Side-chain swaps in a minibinder against bifunctional adenosylcobalamin biosynthesis protein

The target is a bacterial bifunctional adenosylcobalamin biosynthesis protein.

Target sequence: MLKIDSNCRLILISGGARSGKSSTALELARKAGEERLFIATAQAFDQEMTDRIEQHKLERPDFQTLEKTADLGENFAEGKVWDAVVIDCLTLWLSSLIFSDKTDAECEASIYHDLSQLSQSCKTLILVSNEVGLGIVPEHALSRRFRDLNGRLQQGIGRSAKEVYFTVMGFRIPLHSFQAGQ

Starting binder sequence: QEYPGLSPEQVERFRRAGRELGKSEEKIEKTIRELSEFAAWLKEHTDDPNISPYYFLAALKRQ

Modelled complex:
């Protein structure tokens, strides 16, 4: 069970590729306050990705950026409390774990542990993820494992989140406003 | 022989890393193919797909 610090508001933003997830995350972080951290879970391994990462940094000069894929909570032992932390994205973060020797349960536990630790260092924690479960089931076992695990994680995180958004065509749907049962 | 989802630079970097670990060429190419298939799928479903050399090394060690 994911445990988020009582003083932290967890927000989950999910949607398909090019749906407006990142812009929504930045907008919500900017509304939360001026002390803003962006955790980029993508890493550059060729010139195309390097250029893309640098362009994205130029688009958010009002954020401090941290590029990290493991132990996301450790750098916050300094006692600083951020107004907002954005993790972009869960999808790439999970991809870094699924290639390890961890089981699915260990991958989930690792992500939950890091989110719990991060929640102690910020007032608003915004997690961006990709919806990858609506398409045709992929042929390859690794892709199927990832698809299923990503879906399970989003369900678990969504149950603990104060706000959940689904983005589509640049609009956001506040799923937390629609109660499925009581 | 192309590996969709990975750039030629990534493939060569992975080959070099595998050889430095002392892995057979067969194991290296098999692991690259598996990562390529996943990367190609992930590219269709995310805006900024990325496969780390360290993920490749971890996958190699499991095999």
């Amino acid at each position: 069970m994911l445990k988020i610090d009582s003083n932290c508001r967890l927000i989950l933003i999910s949607g398909g590729a090019r749906s407006g997830k990142s812009s929504t995350a930045l907008e919500l972080a900017r509304k939360a306050g001026e002390e803003r951290l962006f955790i980029a879970t993508a890493q550059a391994f060729d010139q195309e990705m390097t250029d893309r990462i640098e362009q994205h940094k130029l688009e958010r000069p009002d954020f401090q950026t941290l590029e990290k894929t493991a132990d996301l909570g450790e750098n916050f032992a300094e006692g600083k409390v951020w107004d907002a932390v954005v993790i972009d994205c869960l999808t790439l973060w999970l991809s870094s774990l699924i290639f390890s020797d961890k089981t699915d349960a260990e991958c989930e536990a690792s992500i939950y542990h890091d989110l719990s630790q991060l929640s102690q260092s910020c007032k608003t924690l915004i997690l961006v993820s990709n919806e990858v479960g609506l398409g045709i089931v992929p042929e390859h076992a690794l892709s199927r494992r990832f698809r299923d695990l990503n879906g399970r994680l989003q369900q678990g995180i969504g149950r603990s989140a104060k706000e959940v958004y689904f983005t589509v065509m640049g609009f956001r749907i506040p799923l937390h406003s629609f109660q499925a049962g009581q | 022989q192309e590996y969709p989802g990975l750039s030629p630079e990534q493939v060569e970097r992975f080959r070099r890393a595998g050889r430095e670990l002392g892995k057979s060429e067969e194991k290296i190419e098999k692991t690259i193919r598996e990562l390529s298939e996943f990367a190609a799928w992930l590219k269709e479903h995310t805006d900024d797909p990325n496969i780390s050399p360290y993920y490749f090394l971890a996958a190699l060690k499991r095999q």

All structures and effects on binding described here are a computer model's predictions, not measurements.

The first design puts leucine in place of the binder's Ser52 and tryptophan in place of its Tyr55, both in the third helix. Together they leave predicted affinity about equal to that of the parent, the best design so far. Trp55 lies against the target's Ser95, Ser96 and Phe99, as tyrosine does, and adds a hydrogen bond to Ser95. Leu52 gives up serine's contact with the target's Phe45. Gain and loss may cancel, and the parent stays.

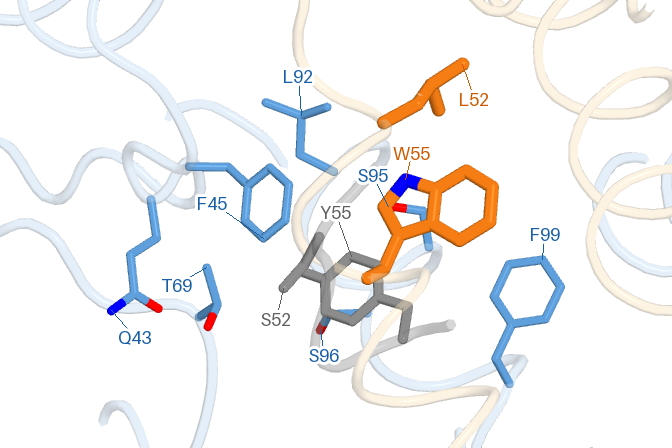
Tryptophan in place of Tyr55 and leucine in place of Ser52 near the target's Phe45, Ser95, Ser96 and Phe99, with old side chains gray, new ones orange and target residues blue. Here and below, any dashes link polar atoms that lie close in one sampled model; the discussion ignores those that don't recur across predictions.

If isoleucine in place of Phe38, in the second helix, is tested, it should come out behind the parent. The phenylalanine ring rests among the target's Ser95, Phe99, Leu142, Ser143 and Phe146. With isoleucine the model finds no reliable placement for the binder, so its contacts cannot be read. A shorter, branched side chain probably cannot span this largely hydrophobic patch.

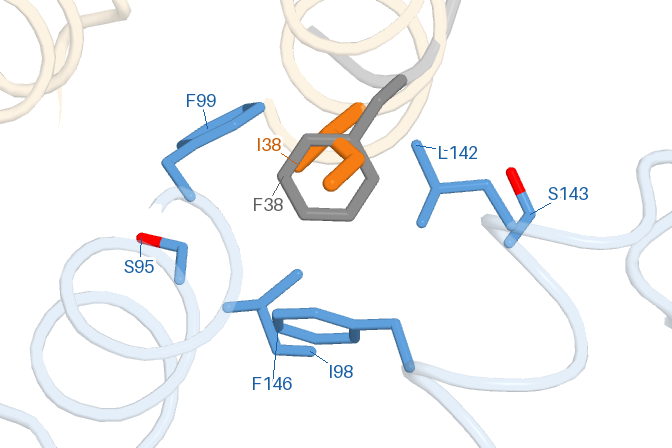
Isoleucine in place of Phe38, with the target's Phe99, Leu142, Ser143 and Phe146.

With glutamate in place of Asp47, in the loop before the third helix, and proline in place of Ala58, within that helix, the predicted interface is about as good as the parent's. Like aspartate, Glu47 forms a salt bridge with the target's Lys21 and a hydrogen bond to the backbone of Arg18, though a bond to Arg52 goes. Ala58 only grazes the target, and proline makes no lasting contact. Either acid seems to serve, and neither swap is kept.

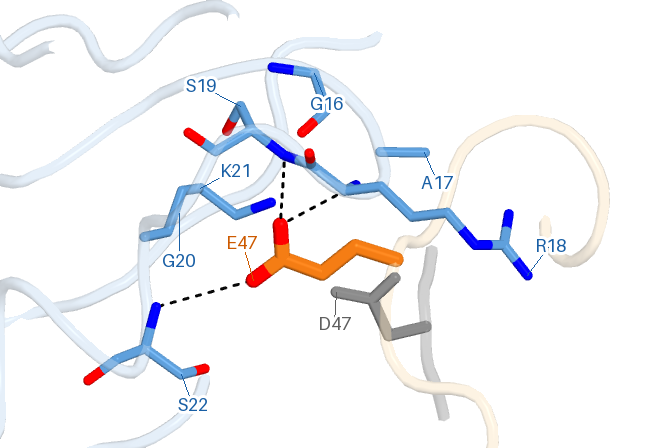
Glutamate in place of Asp47, with the target's Ala17, Arg18 and Lys21.

Glutamate in place of the loop residue Thr46, with alanine in place of Tyr55, renders the binder less potent in the prediction. In the parent, Thr46 touches the target's Thr91 and Asn130, while Tyr55 covers Ser95, Ser96 and Phe99. The variant has no trustworthy bound arrangement. A charge in a close-fitting spot or the removal of a ring could each be responsible.

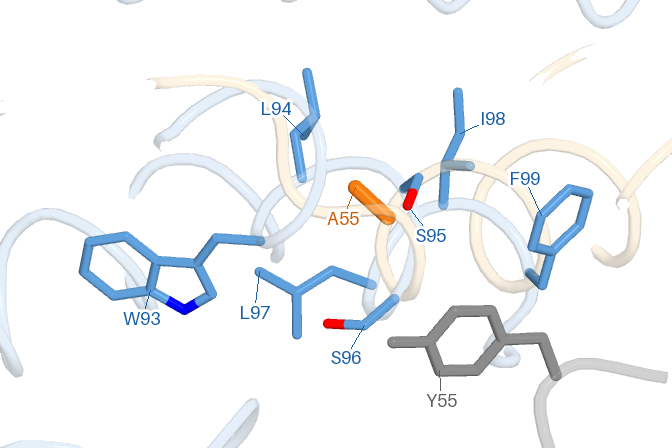
Alanine in place of Tyr55, laid onto the parent's pose, with the target's Ser95, Ser96 and Phe99.

Tyrosine in place of His45, at the end of the second helix, raises predicted affinity. Both residues lie against the target's Val132 and hydrogen-bond to Asn130 through their own backbone. Nearby, the binder's Leu42 picks up the target's Thr91, while Thr46 lets go of Thr91 and Asn130. The larger ring may cover the hydrophobic valine better, although the contacts do not establish this. This design becomes the parent.

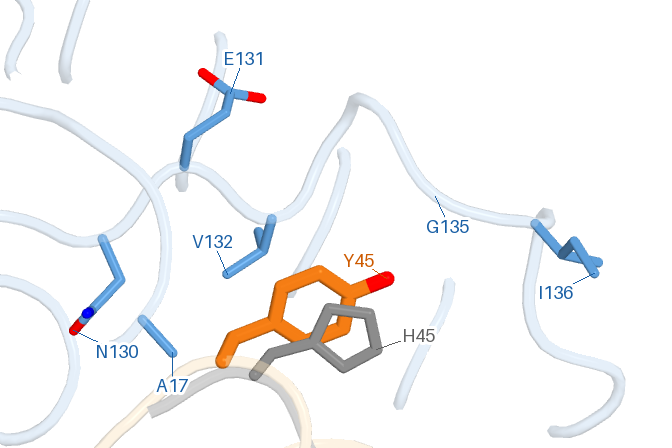
Tyrosine in place of His45, with the target's Asn130, Val132 and Gly135.

A design with isoleucine in place of the loop residue Asp48 is expected to come out level with the parent. Aspartate touches the target's Met49 and pairs with Arg52, whereas isoleucine leans on Leu92. The binder's Tyr45 also loses its bond to the target's Asn130. Hydrophobic contact appears to make up for the lost polar ones, and Asp48 stays.

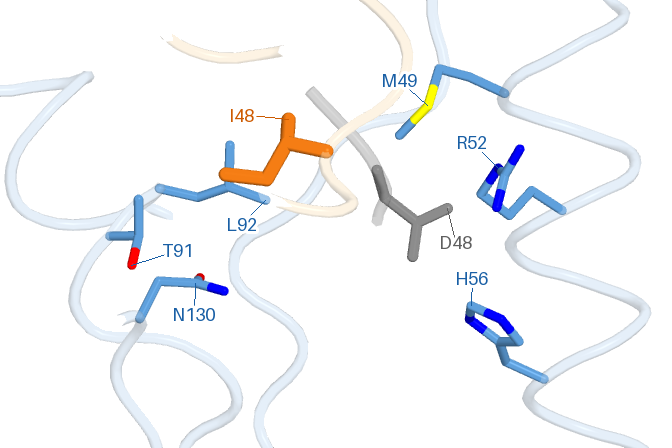
Isoleucine in place of Asp48, with the target's Met49, Arg52 and Leu92.

For valine in place of Ile51, in the same loop, the modelled interface roughly matches the parent's. Each side chain only brushes the target's Phe45, so removing one carbon presumably costs little. The swap is not carried forward.

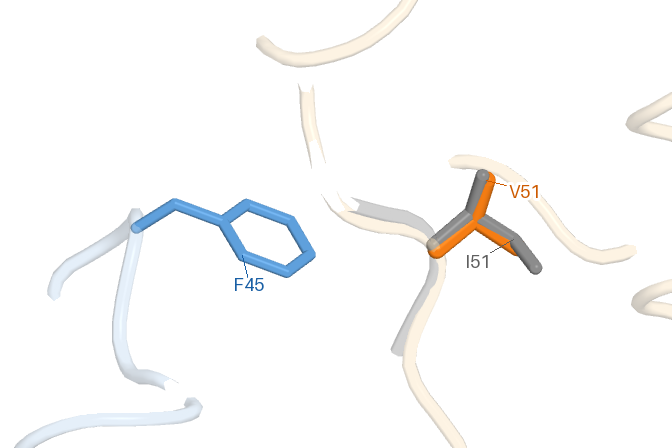
Valine in place of Ile51, with the target's Phe45.

Glutamine in place of Glu37, in the second helix, makes the binder neither more nor less potent by prediction. The amide touches and hydrogen-bonds to the target's His140 just as the acid does, which suggests that this contact needs no charge. Glu37 remains.

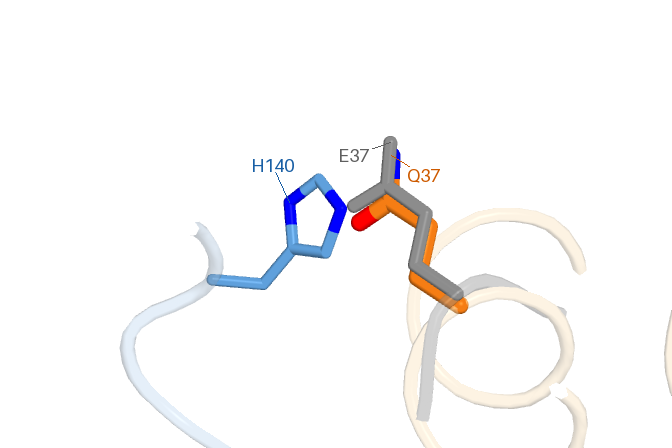
Glutamine in place of Glu37, with the target's His140.

Phenylalanine in place of Glu9, in the first helix, keeps computed affinity about the same. Glutamate has no persistent partner on the target, while the ring reaches Asp46. Elsewhere, the binder's Ala59 gains a backbone hydrogen bond with the target's Phe99. An acidic side chain offers a ring little hydrophobic surface, which may be why the extra contact brings no clear benefit. The parent is unchanged.

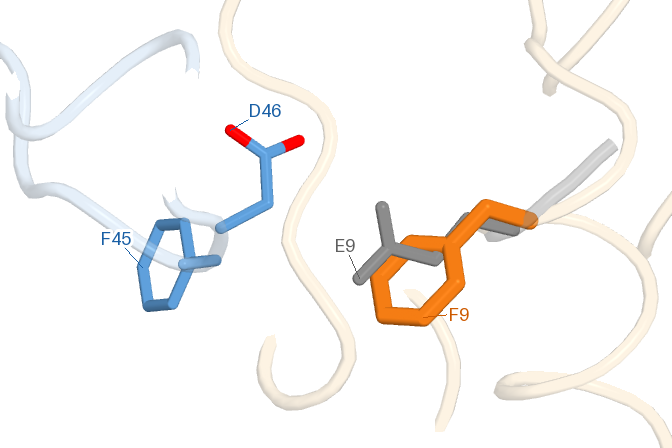
Phenylalanine in place of Glu9, with the target's Phe45 and Asp46.

If arginine in place of Glu34, in the second helix, is tested along with valine in place of Tyr55, the pair should roughly tie with the parent. Glu34 makes no stable contact, and arginine only skims the target's Phe99 and Leu142. Val55 holds the target's Ser96 and Phe99 but loses Ser95, which now hydrogen-bonds to the backbone of the binder's Pro49. In this pairing, at least, position 55 can do without a ring. Neither swap is retained.

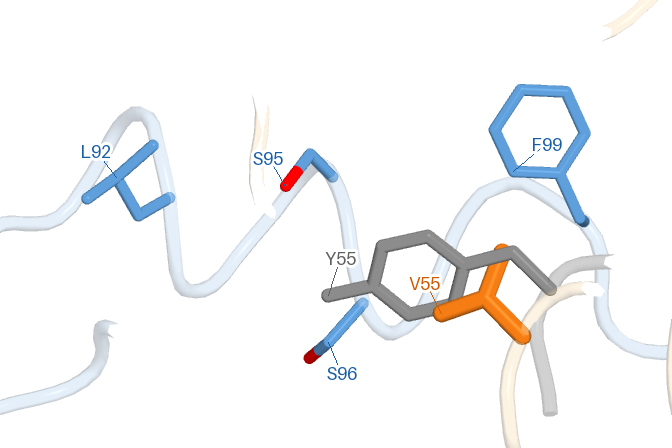
Valine in place of Tyr55, with the target's Ser95, Ser96 and Phe99.

With isoleucine in place of Leu35, in the second helix, the predicted interface is better than the parent's. Both isomers sit against the target's Phe99. Farther off, the binder's Asn50 gains contacts with the target's Ala42 and Leu92, while its Arg62 comes near the like-charged Arg145 of the target. The different branching may seat the helix more favorably, but the local contact does not explain the gain. The new parent carries Ile35 and Tyr45.

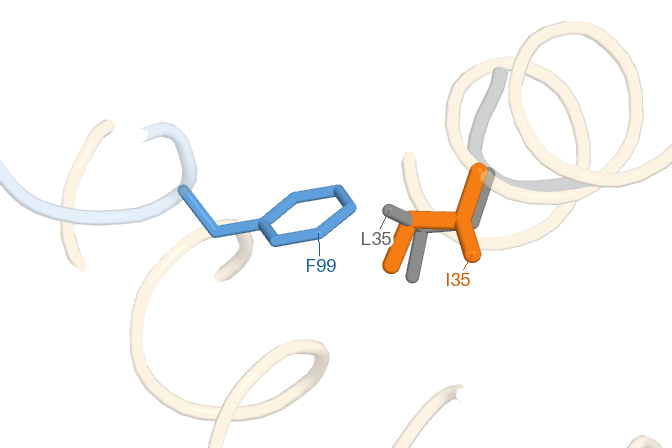
Isoleucine in place of Leu35, with the target's Phe99.

Leucine in place of Phe38 renders the binder less potent in the model. Leucine reaches the same target residues, Phe99, Leu142, Ser143 and Phe146, but the binder shifts. Its Glu37 loses the hydrogen bond to the target's His140, and its Asp48 the salt bridge to Arg52, and new contacts elsewhere evidently do not compensate. Since isoleucine also falls short, the broad, flat ring probably helps set the position of the whole binder.

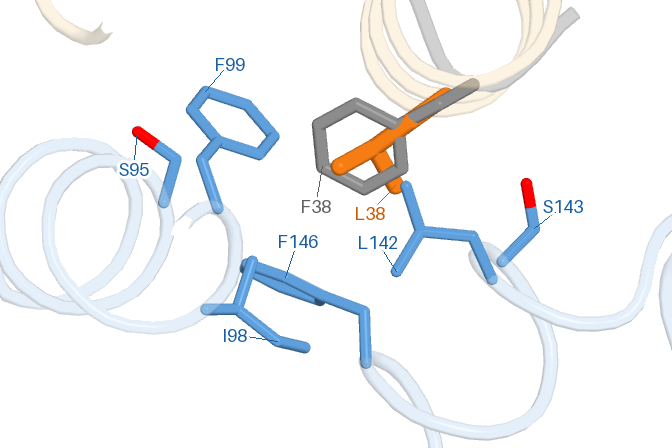
Leucine in place of Phe38, with the target's Phe99, Leu142, Ser143 and Phe146.

Phenylalanine in place of both Trp41, in the second helix, and Arg62, near the binder's C-terminus, lowers predicted affinity sharply. Tryptophan spans the target's Val132, Pro138, Ser143, Phe146 and Arg147, of which the smaller ring keeps only Pro138 and Ser143. Phe62 rests against the target's Ser100 and Asp101, a polar setting, and lacks arginine's hydrogen bond to the backbone of Phe99. Both swaps give something up, so this design cannot apportion the loss.

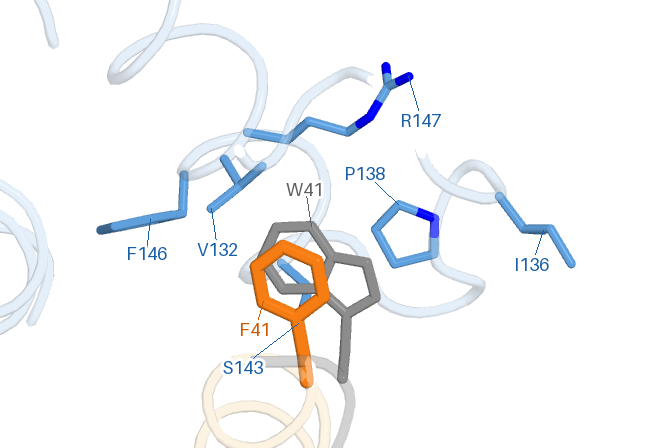
Phenylalanine in place of Trp41, with the target's Val132, Pro138, Ser143, Phe146 and Arg147.

Tested alone, phenylalanine in place of Tyr55 should finish behind the parent. The ring still meets the target's Ser95, Ser96 and Phe99, while the binder's Leu42 loses the target's Thr91 and its Asp48 and Asn50 gain contacts. The missing hydroxyl has no evident hydrogen-bond partner on the target, so the contacts leave the decline unexplained.

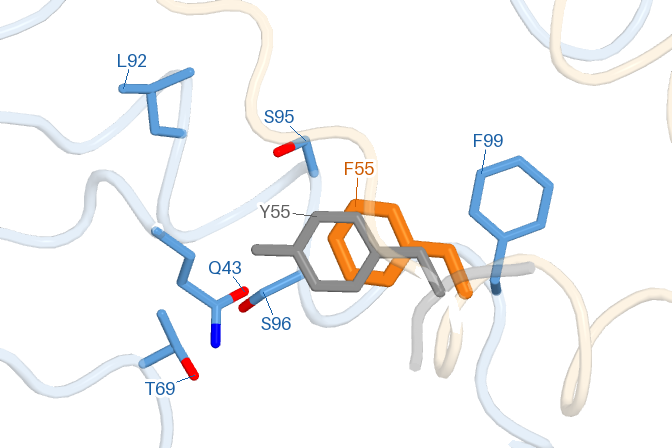
Phenylalanine in place of Tyr55, with the target's Ser95, Ser96 and Phe99.

For glutamate in place of Ser52, the computed interface is poorer than the parent's. Serine tucks against the target's Phe45, whereas glutamate finds no lasting partner. The binder's nearby Asn50 also loses the target's Ala42, Gln43 and Leu92. Leucine at 52 likewise loses Phe45, so a small residue may fit best, although the accompanying swap obscures leucine's own effect.

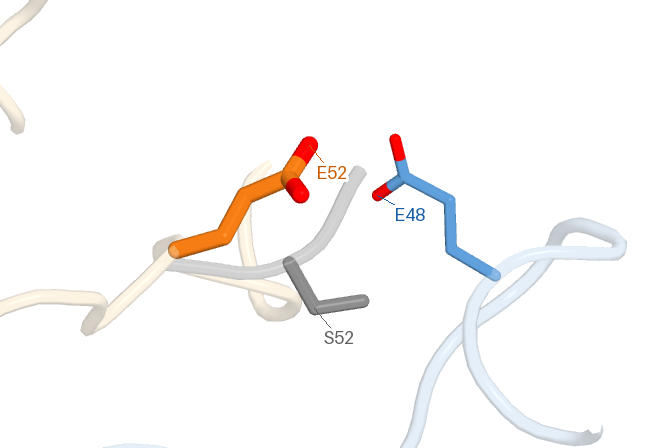
Glutamate in place of Ser52, with the old binder laid onto the new pose and the target's Glu48 drawn.

Phenylalanine in place of both Trp41 and Tyr55 renders the binder more potent, according to the prediction. Each new ring touches less than the old: Phe41 keeps the target's Pro138 and Ser143, and Phe55 keeps Ser95 and Phe99. The gains lie in the first helix, where the binder's Arg13 forms a salt bridge with the target's Glu48 and its Phe14 meets the target's Phe45. Some loop contacts go, including a salt bridge from the binder's Asp47 to the target's Arg18.

The smaller side chains may let the binder settle with its first helix closer in. Phe55 alone is unfavorable and Phe41 is never tried alone, so the credit goes to the pair, and both pass into the new parent. The result also casts suspicion on Phe62, or its pairing with Phe41, in the earlier steep drop.

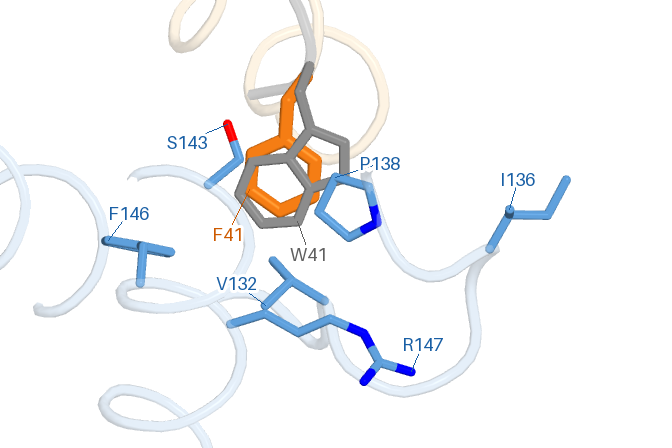
Phenylalanine in place of Trp41, with the target's Pro138, Ser143, Phe146 and Arg147.

Methionine in place of Leu57, in the third helix, lowers predicted affinity. Leucine touches both Gln43 and Phe45 of the target, and methionine only Phe45. The branched side chain probably fills this spot better than a flexible, unbranched one, and Leu57 stays.

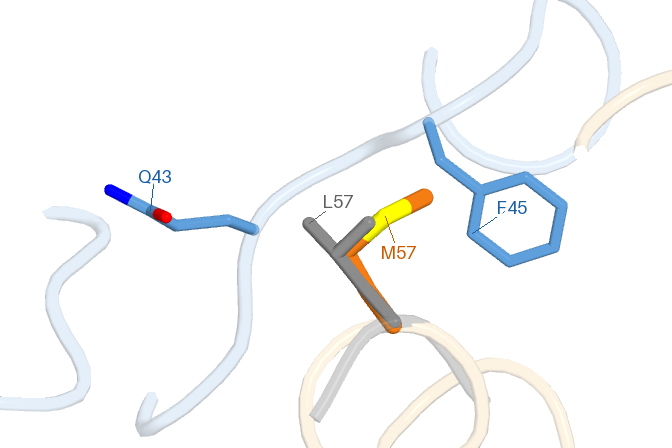
Methionine in place of Leu57, with the target's Gln43 and Phe45.

A design with methionine in place of Phe14, in the first helix, is expected to trail the parent. Methionine still reaches the target's Phe45, but presumably offers it a less favorable surface than another aromatic ring does. In the loop, the binder's Asp47 gains contact with the target's Ala17 and loses a backbone hydrogen bond to Arg18. Phe14 is retained.

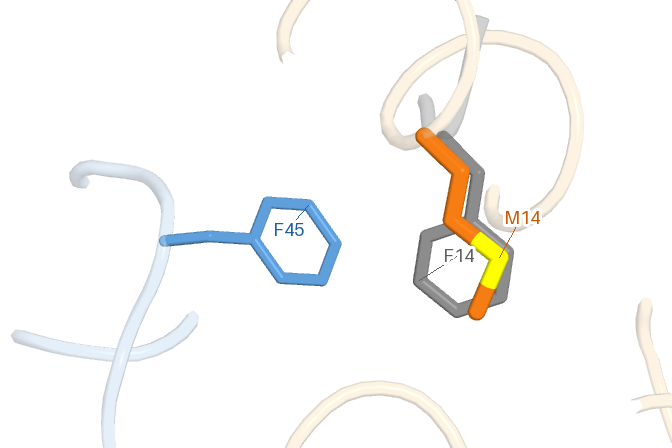
Methionine in place of Phe14, with the target's Phe45.

The best design overall carries isoleucine in place of Leu35, phenylalanine in place of Trp41 and Tyr55, and tyrosine in place of His45. It is predicted to bind far better than the starting binder, with a confidently modelled interface.

Final binder sequence: QEYPGLSPEQVERFRRAGRELGKSEEKIEKTIREISEFAAFLKEYTDDPNISPYFFLAALKRQ

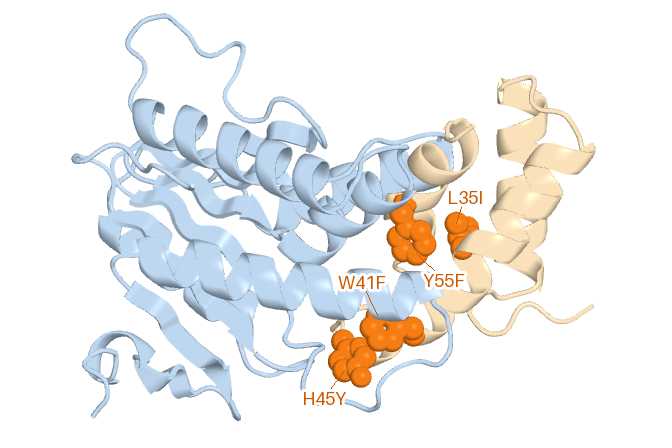
The whole final complex, with the target pale blue, the binder pale orange and the side chains that differ from the start as orange spheres.

Against this target, the predictions favor hydrophobic side chains around its exposed phenylalanines. The binder's Phe38 reaches the target's Phe99 and Phe146, with Ile35 and Phe55 also on Phe99 and Leu42 on Phe146. The target's Phe45 is best met by an aromatic ring at binder position 14 and a branched leucine at 57. Tyrosine is favored over histidine at 45, against the target's Val132, and phenylalanines at 41 and 55 are favored as a pair.

The polar contacts that were varied appear more forgiving. The binder's Arg13, Asp47 and Asp48 pair with the target's Glu48, Lys21 and Arg52 respectively, yet position 47 accepts a longer acid, 48 accepts isoleucine, and 37 needs no charge to meet the target's His140. The predictions disfavor isoleucine or leucine at 38, methionine at 14 or 57, glutamate at 52, and phenylalanine at 55 while Trp41 remains. They also weigh against Glu46 combined with Ala55 and, most strongly, Phe41 combined with Phe62.